# Binding the greasy, acid-edged face of a STAS-like domain

## The site and the starting antibody

The target is a STAS-like domain-containing protein from Comamonadaceae, and the binder is an antibody Fv with one heavy and one light variable domain. The site poses a mixed chemical problem. Much of it is greasy: F6 and F8 on strands, then F26, L31, V32, A33, L34 and L36 on helices. Yet E28 and D29 put negative charge beside that surface, E38 adds more at one end, and R73 brings a positive charge close by. A binder has to cover the greasy part without wasting its polar groups, and answer the acids without crowding R73.

Target sequence: MTTSTFEFHMGKLETKMATRPNGQAFLEDVLVALSLYEEVVIDFADRAPTPSFADQCLGSLAAQLGLTAFKQRVKLKNVSPSARPLVKHVILSRAAIVSPDTAYS

Starting binder, heavy then light: VH: QVQLQESGAELMKPGASVKLSCKTSGYTYTSLWIEWLKQRPGHGLEWVGEIDIGNGDTKYNEKFKGRATFTADTSSNMAYMQLSSLTTEDSAIYYCARAPEPGILTFRYWGQGTSVTVSS VL: DIVMTQSPSSLSVSAGEKVTLSCKSSQSLLHSKNQKNFLAWYQQKPGQAPKLLIYGASSRYSGVPDRFTGSGSGTDFTLTISSVQAEDLAVYYCQNTLTPVVTFGAGTKLELK

Backbone model:
Amino acid sequence: MTTSTFEFHMGKLETKMATRPNGQAFLEDVLVALSLYEEVVIDFADRAPTPSFADQCLGSLAAQLGLTAFKQRVKLKNVSPSARPLVKHVILSRAAIVSPDTAYS
Amino acid sequence: QVQLQESGAELMKPGASVKLSCKTSGYTYTSLWIEWLKQRPGHGLEWVGEIDIGNGDTKYNEKFKGRATFTADTSSNMAYMQLSSLTTEDSAIYYCARAPEPGILTFRYWGQGTSVTVSS
Amino acid sequence: DIVMTQSPSSLSVSAGEKVTLSCKSSQSLLHSKNQKNFLAWYQQKPGQAPKLLIYGASSRYSGVPDRFTGSGSGTDFTLTISSVQAEDLAVYYCQNTLTPVVTFGAGTKLELK
């Protein structure tokens, strides 16, 4: 591969974006892709994740990366209009969580 | 949770054909690619090839071209590998495994393996 | 095809020892645009399917203990187990993840004394 971008096509499967175990599985796939590519695109294909799926994958990803890195490295497209508030909420709220700095122990 | 369930052990004669199956279950949102791997005792792992069970696209390791044939049934999430003209060299454990996409070839999920024994 | 060469073929150590496993590729696994190494490590315990340990040469897969460390770049890679435990008895494989033709090393068998 000569590209710096990897794309997930969420519309290729008949399964729904639902449950925390499935959200965790997707998170792990995204983390592998981010270890290998500079940018990851998630194409929702106009489908809506459930709150539990969205929080477990997108929320956790935002918490791990922080908002700046998330915006640079993760691109979302074709998020259904009905899901946009949920997706925005889980990303922004989880990215606001800051890990304690342990350097002053 | 993605799971891969393989068919049972096979006892075969040289020259016969065998068809192995692999059923995937659980969340598979981005890729339907199933990888097939061969492991003989003391010989490590060899990649046989892969099939996209969504559209039937295949890719074969040249070592197995003409002898291995992949098919799939999208509605049941089943992948199949047929090996023809079996020899004792085909005695092995055959795994199916999942990678997220062809460009990310890390095998995150593995079936339990199917033992094939070819004896004269 | 990229040839993956592992060494040693086997080694025997006592629990608590540090071990280092080598993997060399016939071509660079550094992706030209991403500047990332497309190399994975697997652990296969007796009677089990392989398990992903390390991806991207140095990233631990979910649930993999901290004692497993991947390092290296280009054509030379290392898997280090900082304090070997009994459950680490396995064969360890490295894999080229860069090219469409998947290739594995022959494996390193780790045994406990």

Residues are numbered sequentially along each chain, not by an antibody scheme. Both the structures and the binding outcomes described here are computational estimates based on predicted interfaces; nothing has been measured.

In the starting model, heavy I104 sits on target F6 and A33, while heavy R108 pairs with E28 and D29. Light K36, F38 and Y55 cover the stretch from L31 to Y37. This starting antibody is the first baseline, and each mutant below is compared with the baseline of its moment.

## Heavy-chain loops over F6, D29 and V32

The first mutant carries two heavy-chain swaps, Y to T at position 29 and R to Q at position 108. Y29, in CDR-H1, packs against target F8, F26 and D29 and hydrogen-bonds to D29. R108, in CDR-H3, forms salt bridges with E28 and D29 and hydrogen-bonds to the backbone of A25. For this pair, the model expects binding to fall, and the baseline stays. Neither new side chain settles into a trustworthy position, so the contacts cannot say which loss matters.

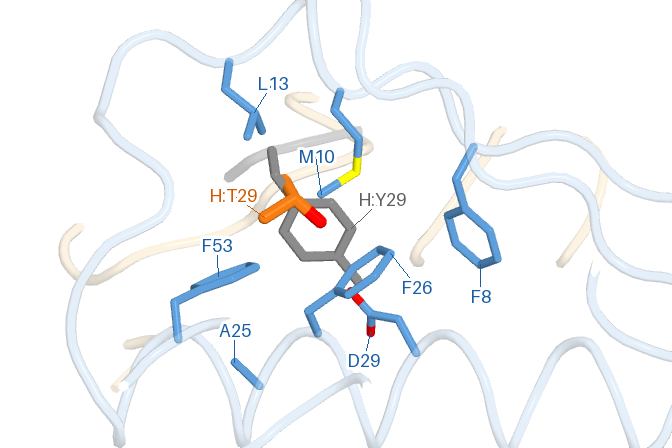
Heavy Y29T in close-up, with the old side chain in gray, the new one in orange and target residues including F8, F26 and D29 in blue. The close-ups each come from a single predicted structure, whose polar contacts are dashed; the text goes by what most predictions agree on, which may be fewer bonds.

Next come heavy E to S at position 101 and light L to Y at position 30. E101, in CDR-H3, lies against target F6; L30, in CDR-L1, has no lasting contact with the target. The model says this pair strengthens the interface with the target, and the mutant becomes the new baseline. S101 still rests on F6, and Y30 still touches nothing steadily. Heavy P100 and T106 both gain contact with V32, while heavy Y29 loses F8. A likely reason is that a small neutral side chain suits the aromatic F6 better than a charged one, though the two swaps were not separated.

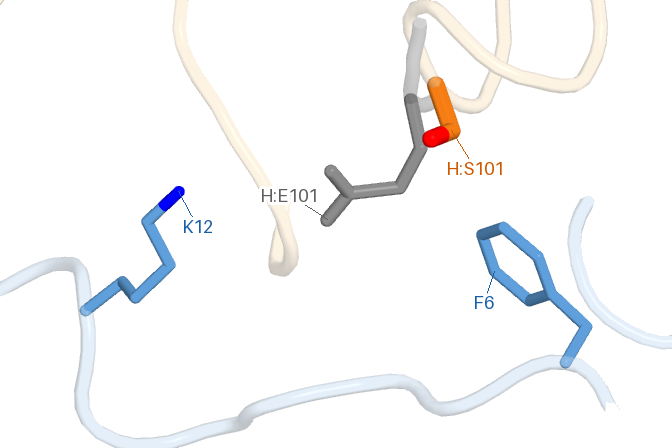
Heavy E101S in close-up, with target residues F6 and K12.

The next mutant joins heavy T to V at position 106 with light Q to K at position 35. T106, in CDR-H3, packs on target V32, and Q35, in CDR-L1, sits loosely near E38. Put simply, the pair is predicted to make this binder stick to the target more tightly, and it is carried forward. V106 keeps its place on V32 and K35 stays near E38. Heavy Y29 now packs on N22 and hydrogen-bonds to it, while heavy Y27 gives up its contact there. Valine is about the size of threonine but greasier, which plausibly suits V32; K35 may also contribute.

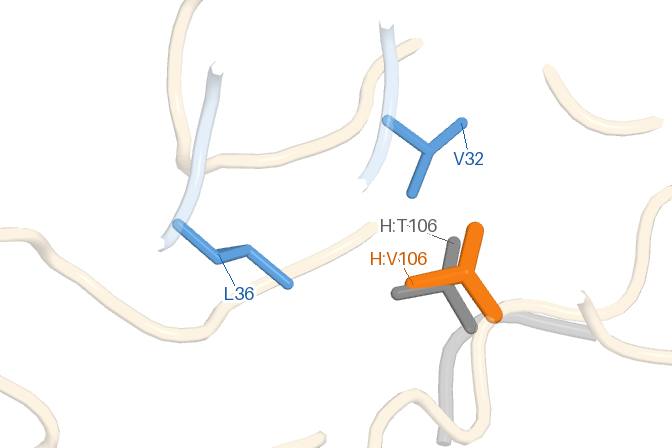
Heavy T106V in close-up, with target residues V32 and L36.

## The light chain near S35, E38 and R73

This mutant tests heavy S to A at position 101 and light K to R at position 36. S101 packs on target F6. K36, in CDR-L1, packs on S35 and L36 but has the like charge of R73 close by. Scoring the pair suggests essentially unchanged binding to the target, so the baseline stays. A101 keeps the F6 contact, and R36 keeps S35 and L36 while adding a salt bridge with E38. The new attraction may be offset by the positive charge of R73, which remains close.

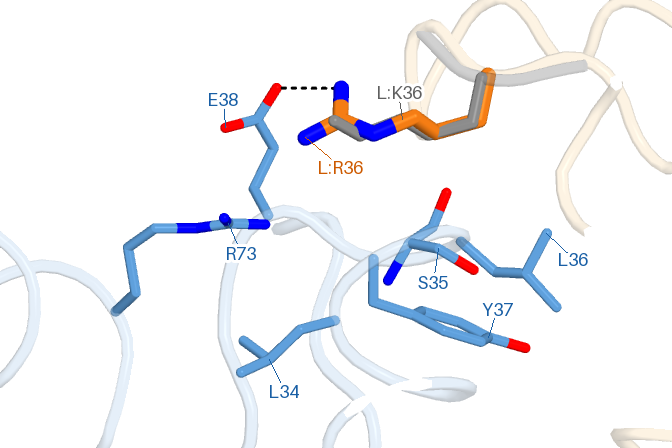
Light K36R in close-up, with target residues including S35, L36, E38 and R73.

Two light-chain swaps follow, S to N at position 59 and T to V at position 97. S59, in CDR-L2, only grazes target S35, and T97, in CDR-L3, has no steady partner. Tried together, they make binding to the target rise by a large margin, per the model, and they form the new baseline. The visible change is small: N59 still only grazes S35, while V97 comes within loose reach of L36. Greasy valine near leucine is a sensible match, but these contacts do not account for so large a gain.

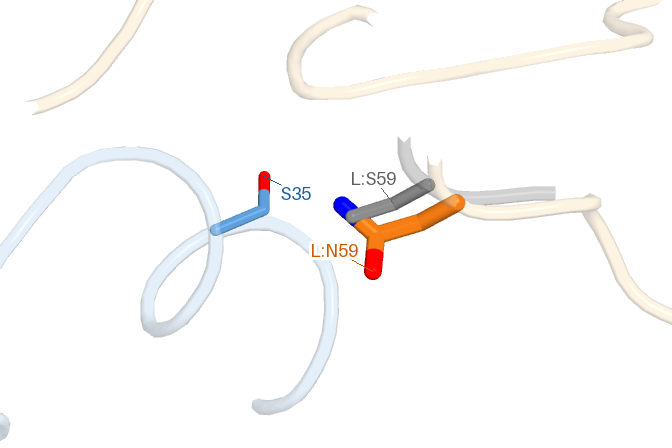
Light S59N in close-up, with target residue S35.

## From L13 across to E28

In this baseline, heavy Y29 has moved and only skims target L13 and T15. The next mutant changes it from Y to R, together with heavy I to L at position 104. I104 packs on F6, A33 and Y37. Swap in this pair and the binder is predicted to end up weaker, so the baseline stays. The backbone of R29 hydrogen-bonds to T15, and L104 touches V32 and L36 as well as its old partners, but heavy L32 loses L13. The contact list looks no poorer overall, so it leaves the decline unexplained.

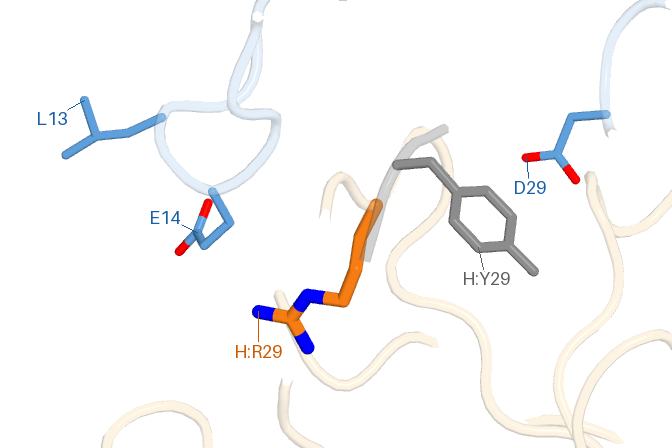
Heavy Y29R in close-up, with target residues L13, E14 and D29.

The next mutant alters CDR-L2 twice, with light G to W at position 56 and light S to Q at position 62. G56 lies loosely beside target S35 and L36, and S62 hydrogen-bonds to E28. For this pair, the model expects binding to fall sharply, and the baseline stays. It places neither new side chain with confidence. Tryptophan is vastly larger than glycine, so crowding near S35 and L36 is a fair guess, but no more than that.

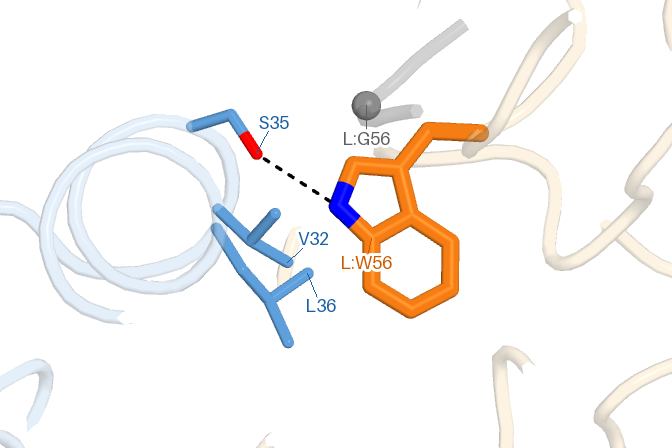
Light G56W in close-up, with target residues V32, S35 and L36.

Heavy Y to T at position 29 and R to Q at position 108 now return, this time on the improved baseline. Here Y29 only skims target L13 and T15, while R108 still forms salt bridges with E28 and D29. The model says the pair leaves the interface with the target about as strong as before, and it is not carried forward. T29 packs on F26 and hydrogen-bonds to D29, and Q108 also hydrogen-bonds to D29. These polar contacts may make up for the lost salt bridges. The same swaps fared worse on the starting antibody, so their effect depends on the surrounding design.

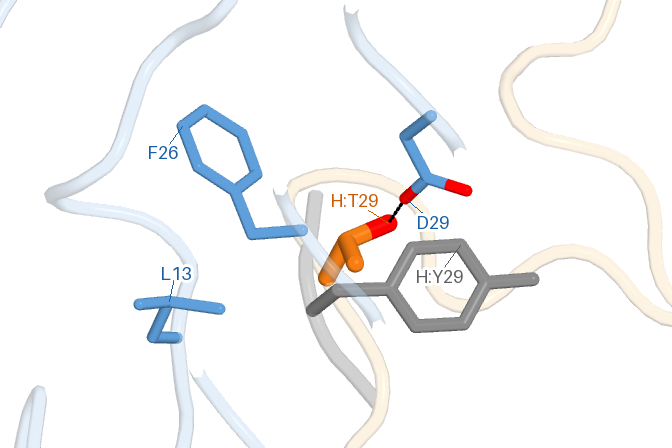
Heavy Y29T in close-up on the later baseline, with target residues L13, F26 and D29.

Next are two heavy-chain swaps, Y to N at position 27 and Y to R at position 109. Y27, in CDR-H1, packs on target T15 and N22; Y109, in CDR-H3, lies loosely near A25. Put simply, this pair is expected to let the binder stick to the target about as well as before, so the baseline stays. N27 keeps only a light touch on N22, while R109 forms a salt bridge with E28. That pairing of opposite charges may offset the thinner contact at position 27, and the loss of the hydrogen bond from light S62 to E28.

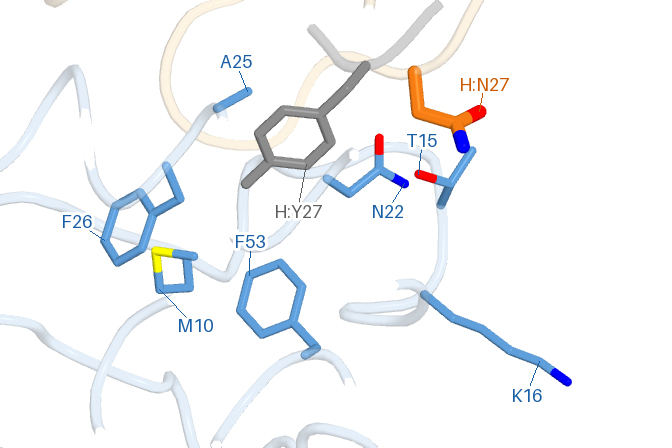
Heavy Y27N in close-up, with target residues including T15, N22 and F26.

Position 109 changes again, now from Y to N, alongside heavy S to L at position 31. S31, in CDR-H1, sits loosely near target L13, and Y109 near A25. Scoring the pair suggests poorer binding to the target, and the baseline stays. Neither L31 nor N109 finds a steady partner. Next door in CDR-H1, T30 loses F8 and L32 loses L13, so the larger side chain at position 31 may be disturbing its neighbors.

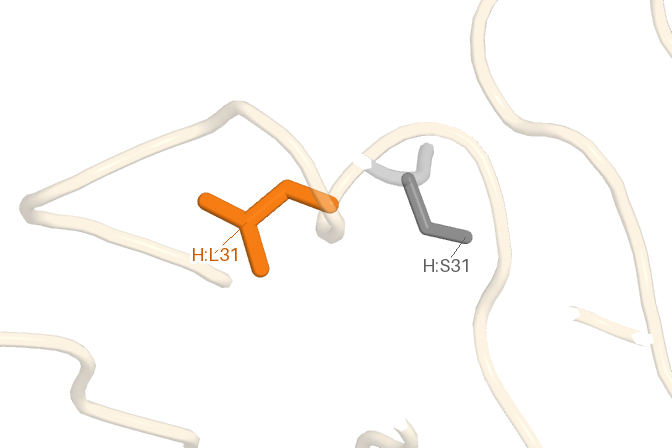
Heavy S31L in close-up, with the old binder laid over the new pose and no target residue near enough to be drawn.

## The greasy stretch from L31 to Y37

This mutant combines heavy I to T at position 104 with light Y to I at position 55. I104 packs on target F6, A33 and Y37. Y55, a framework residue, packs on L31, V32 and S35. Tried together, they make binding to the target drop steeply, per the model, and the baseline stays. T104 keeps only loose contact with F6, L36 and Y37; I55 holds V32 and S35 and reaches L36, but leaves L31. Threonine is more polar than isoleucine, a poorer match for this greasy patch, though the change at Y55 may share the blame.

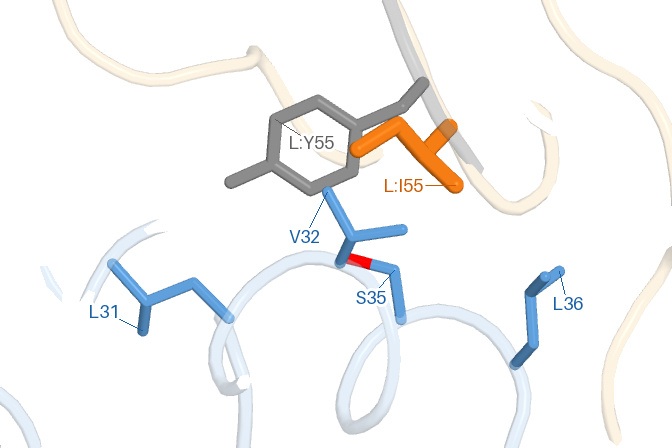
Light Y55I in close-up, with target residues L31, V32, S35 and L36.

Heavy S to I at position 31 comes next, paired with light F to L at position 38. S31 is loosely placed near target L13, and F38, in CDR-L1, packs on L36. Swap in this pair and the binder is predicted to end up far weaker, so the baseline stays. I31 packs on K12, and L38 holds L36 and adds M1. Yet heavy T30 again loses F8 and L32 again loses L13, as with leucine at position 31. That repeat hints at the bulk of the new residue, but the loss of the aromatic ring at position 38 cannot be ruled out.

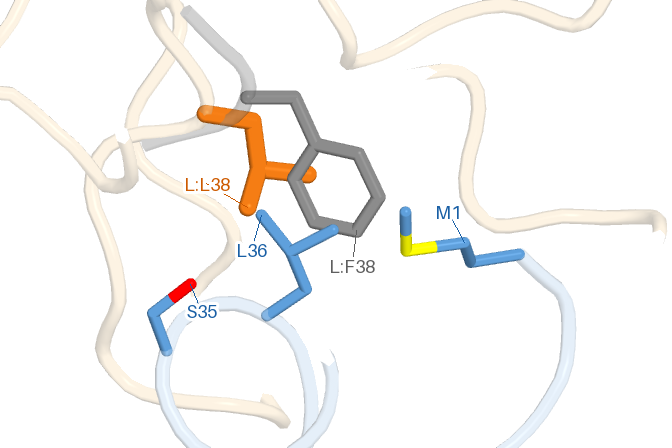
Light F38L in close-up, with target residues M1, S35 and L36.

The next pair is heavy Y to R at position 27 and heavy P to I at position 100. Y27 packs on target T15 and N22, and P100, in CDR-H3, packs on D29 and V32. For this pair, the model expects binding to hold roughly level, and the baseline stays. R27 and I100 keep all of those partners, which fits the flat result. Elsewhere, light K36 gains a salt bridge with E38, without any visible benefit to predicted binding.

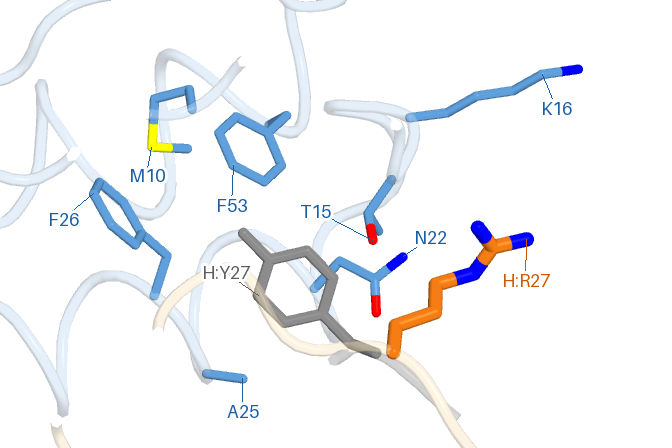
Heavy Y27R in close-up, with target residues including T15, N22 and F26.

## The acids and the light-chain lysines

Heavy S to M at position 31 is now combined with heavy R to F at position 108. S31 sits loosely near target L13, while R108 forms salt bridges with E28 and D29 and hydrogen-bonds to the backbone of A25. The model says this pair weakens the interface with the target severely, and the baseline stays. M31 finds no steady partner, and F108 only grazes E28, D29 and V32. Phenylalanine has neither charge nor hydrogen-bonding groups to offer the two acids, which probably contributes.

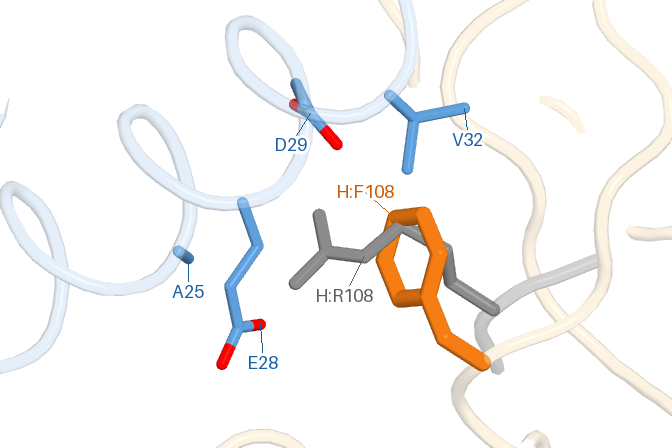
Heavy R108F in close-up, with target residues A25, E28, D29 and V32.

This mutant takes heavy I to F at position 104 and light K to L at position 35. I104 packs on target F6, A33 and Y37, and K35 lies loosely near E38. Put simply, the pair is expected to make this binder stick to the target much less tightly, and the baseline stays. F104 keeps F6 and A33 and gains V32, but loses Y37; L35 has no steady partner. Heavy P100 also loses V32, so the larger ring may be displacing its surroundings, although the lost charge near E38 could matter too.

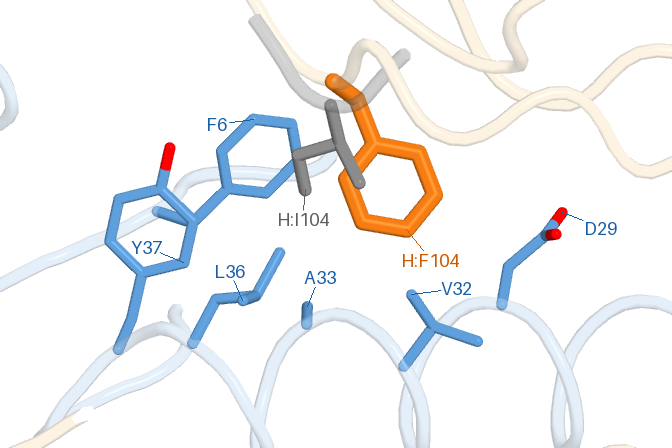
Heavy I104F in close-up, with target residues including F6, V32, A33 and Y37.

Two CDR-L1 lysines change together, light K to H at position 33 and light K to Q at position 36. K33 sits loosely near target T2 and S4, and K36 packs on S35 and L36 with R73 close by. Scoring the pair suggests far poorer binding to the target, and the baseline stays. Q36 keeps both packing partners, and H33 stays near T2 and S4 while approaching E38. With contacts so little changed, the loss of positive charge near E38 is a reasonable suspect, even though K36 had R73 nearby.

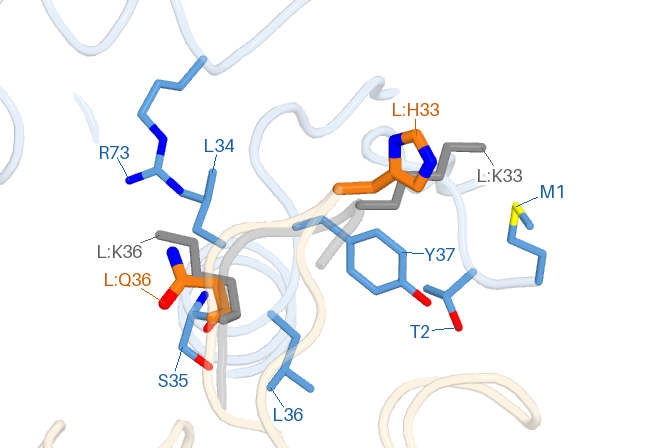
Light K36Q and K33H in close-up, with target residues including T2, S35, L36 and R73.

The next mutant takes light F to H at position 38 and light Y to R at position 55. F38 packs on target L36, and Y55 on L31, V32 and S35. Tried together, they make binding to the target drop, per the model, and the baseline stays. H38 and R55 keep those partners and add hydrogen bonds to the backbones of L36 and L31. Heavy R108, however, loses its salt bridge with E28. More polar side chains may simply suit this greasy stretch less well, and the added hydrogen bonds do not make up the difference.

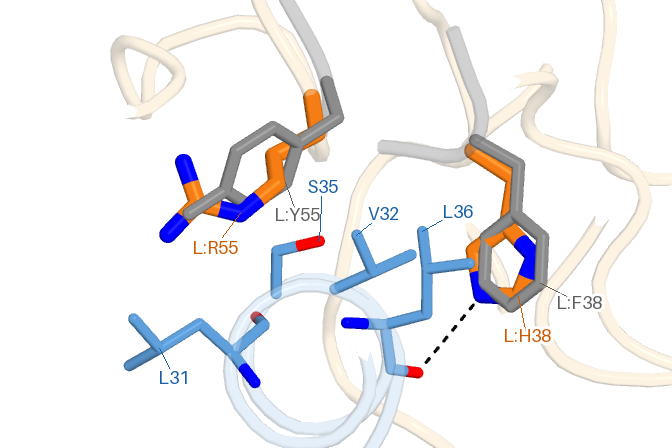
Light Y55R and F38H in close-up, with target residues L31, V32, S35 and L36.

## The best design as a whole

The best design is the baseline set by the light S59N and T97V mutant. It carries heavy E101S and T106V with light L30Y, Q35K, S59N and T97V, and is predicted to bind far better than the starting antibody.

Final binder, heavy then light: VH: QVQLQESGAELMKPGASVKLSCKTSGYTYTSLWIEWLKQRPGHGLEWVGEIDIGNGDTKYNEKFKGRATFTADTSSNMAYMQLSSLTTEDSAIYYCARAPSPGILVFRYWGQGTSVTVSS VL: DIVMTQSPSSLSVSAGEKVTLSCKSSQSLYHSKNKKNFLAWYQQKPGQAPKLLIYGASNRYSGVPDRFTGSGSGTDFTLTISSVQAEDLAVYYCQNVLTPVVTFGAGTKLELK

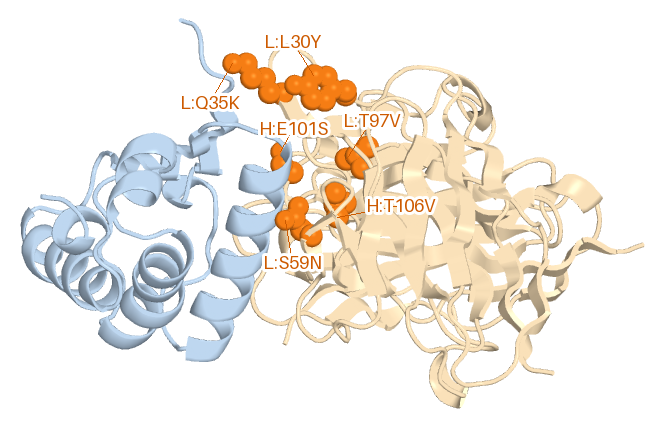
The whole final complex, with the target in pale blue, the binder in pale orange and the side chains that differ from the start as orange spheres.

## What this target wants from a binder

The predictions favor a greasy center with positive charge at its edges. On the heavy chain, isoleucine at position 104 looks well matched to F6, A33 and Y37: leucine, threonine and phenylalanine all fared worse there, though each came with a second swap. Position 101, over F6, favors something small and neutral, with serine and alanine about equal. Valine at 106 suits V32.

For E28 and D29, arginine at heavy 108 is the safest choice. Glutamine was tolerated in the improved design but not in the original, and phenylalanine came with a severe loss. Heavy 31 is best left as a small serine, since leucine, isoleucine and methionine all accompanied declines. Heavy 27 looks forgiving.

On the light chain, the predictions favor keeping the aromatic residues F38 and Y55 against L36 and the L31 to S35 stretch. They also favor positive charge at position 36, where arginine matched lysine but glutamine came with a large loss, and lysine at 35 near E38. CDR-L2 is a risky place for bulk near S35 and L36. Asparagine at 59 and valine at 97 are worth keeping as a pair, though their large benefit remains unexplained. Because nearly every result comes from paired swaps, single changes at heavy 104, light 38 and light 55 would be the most informative next tests.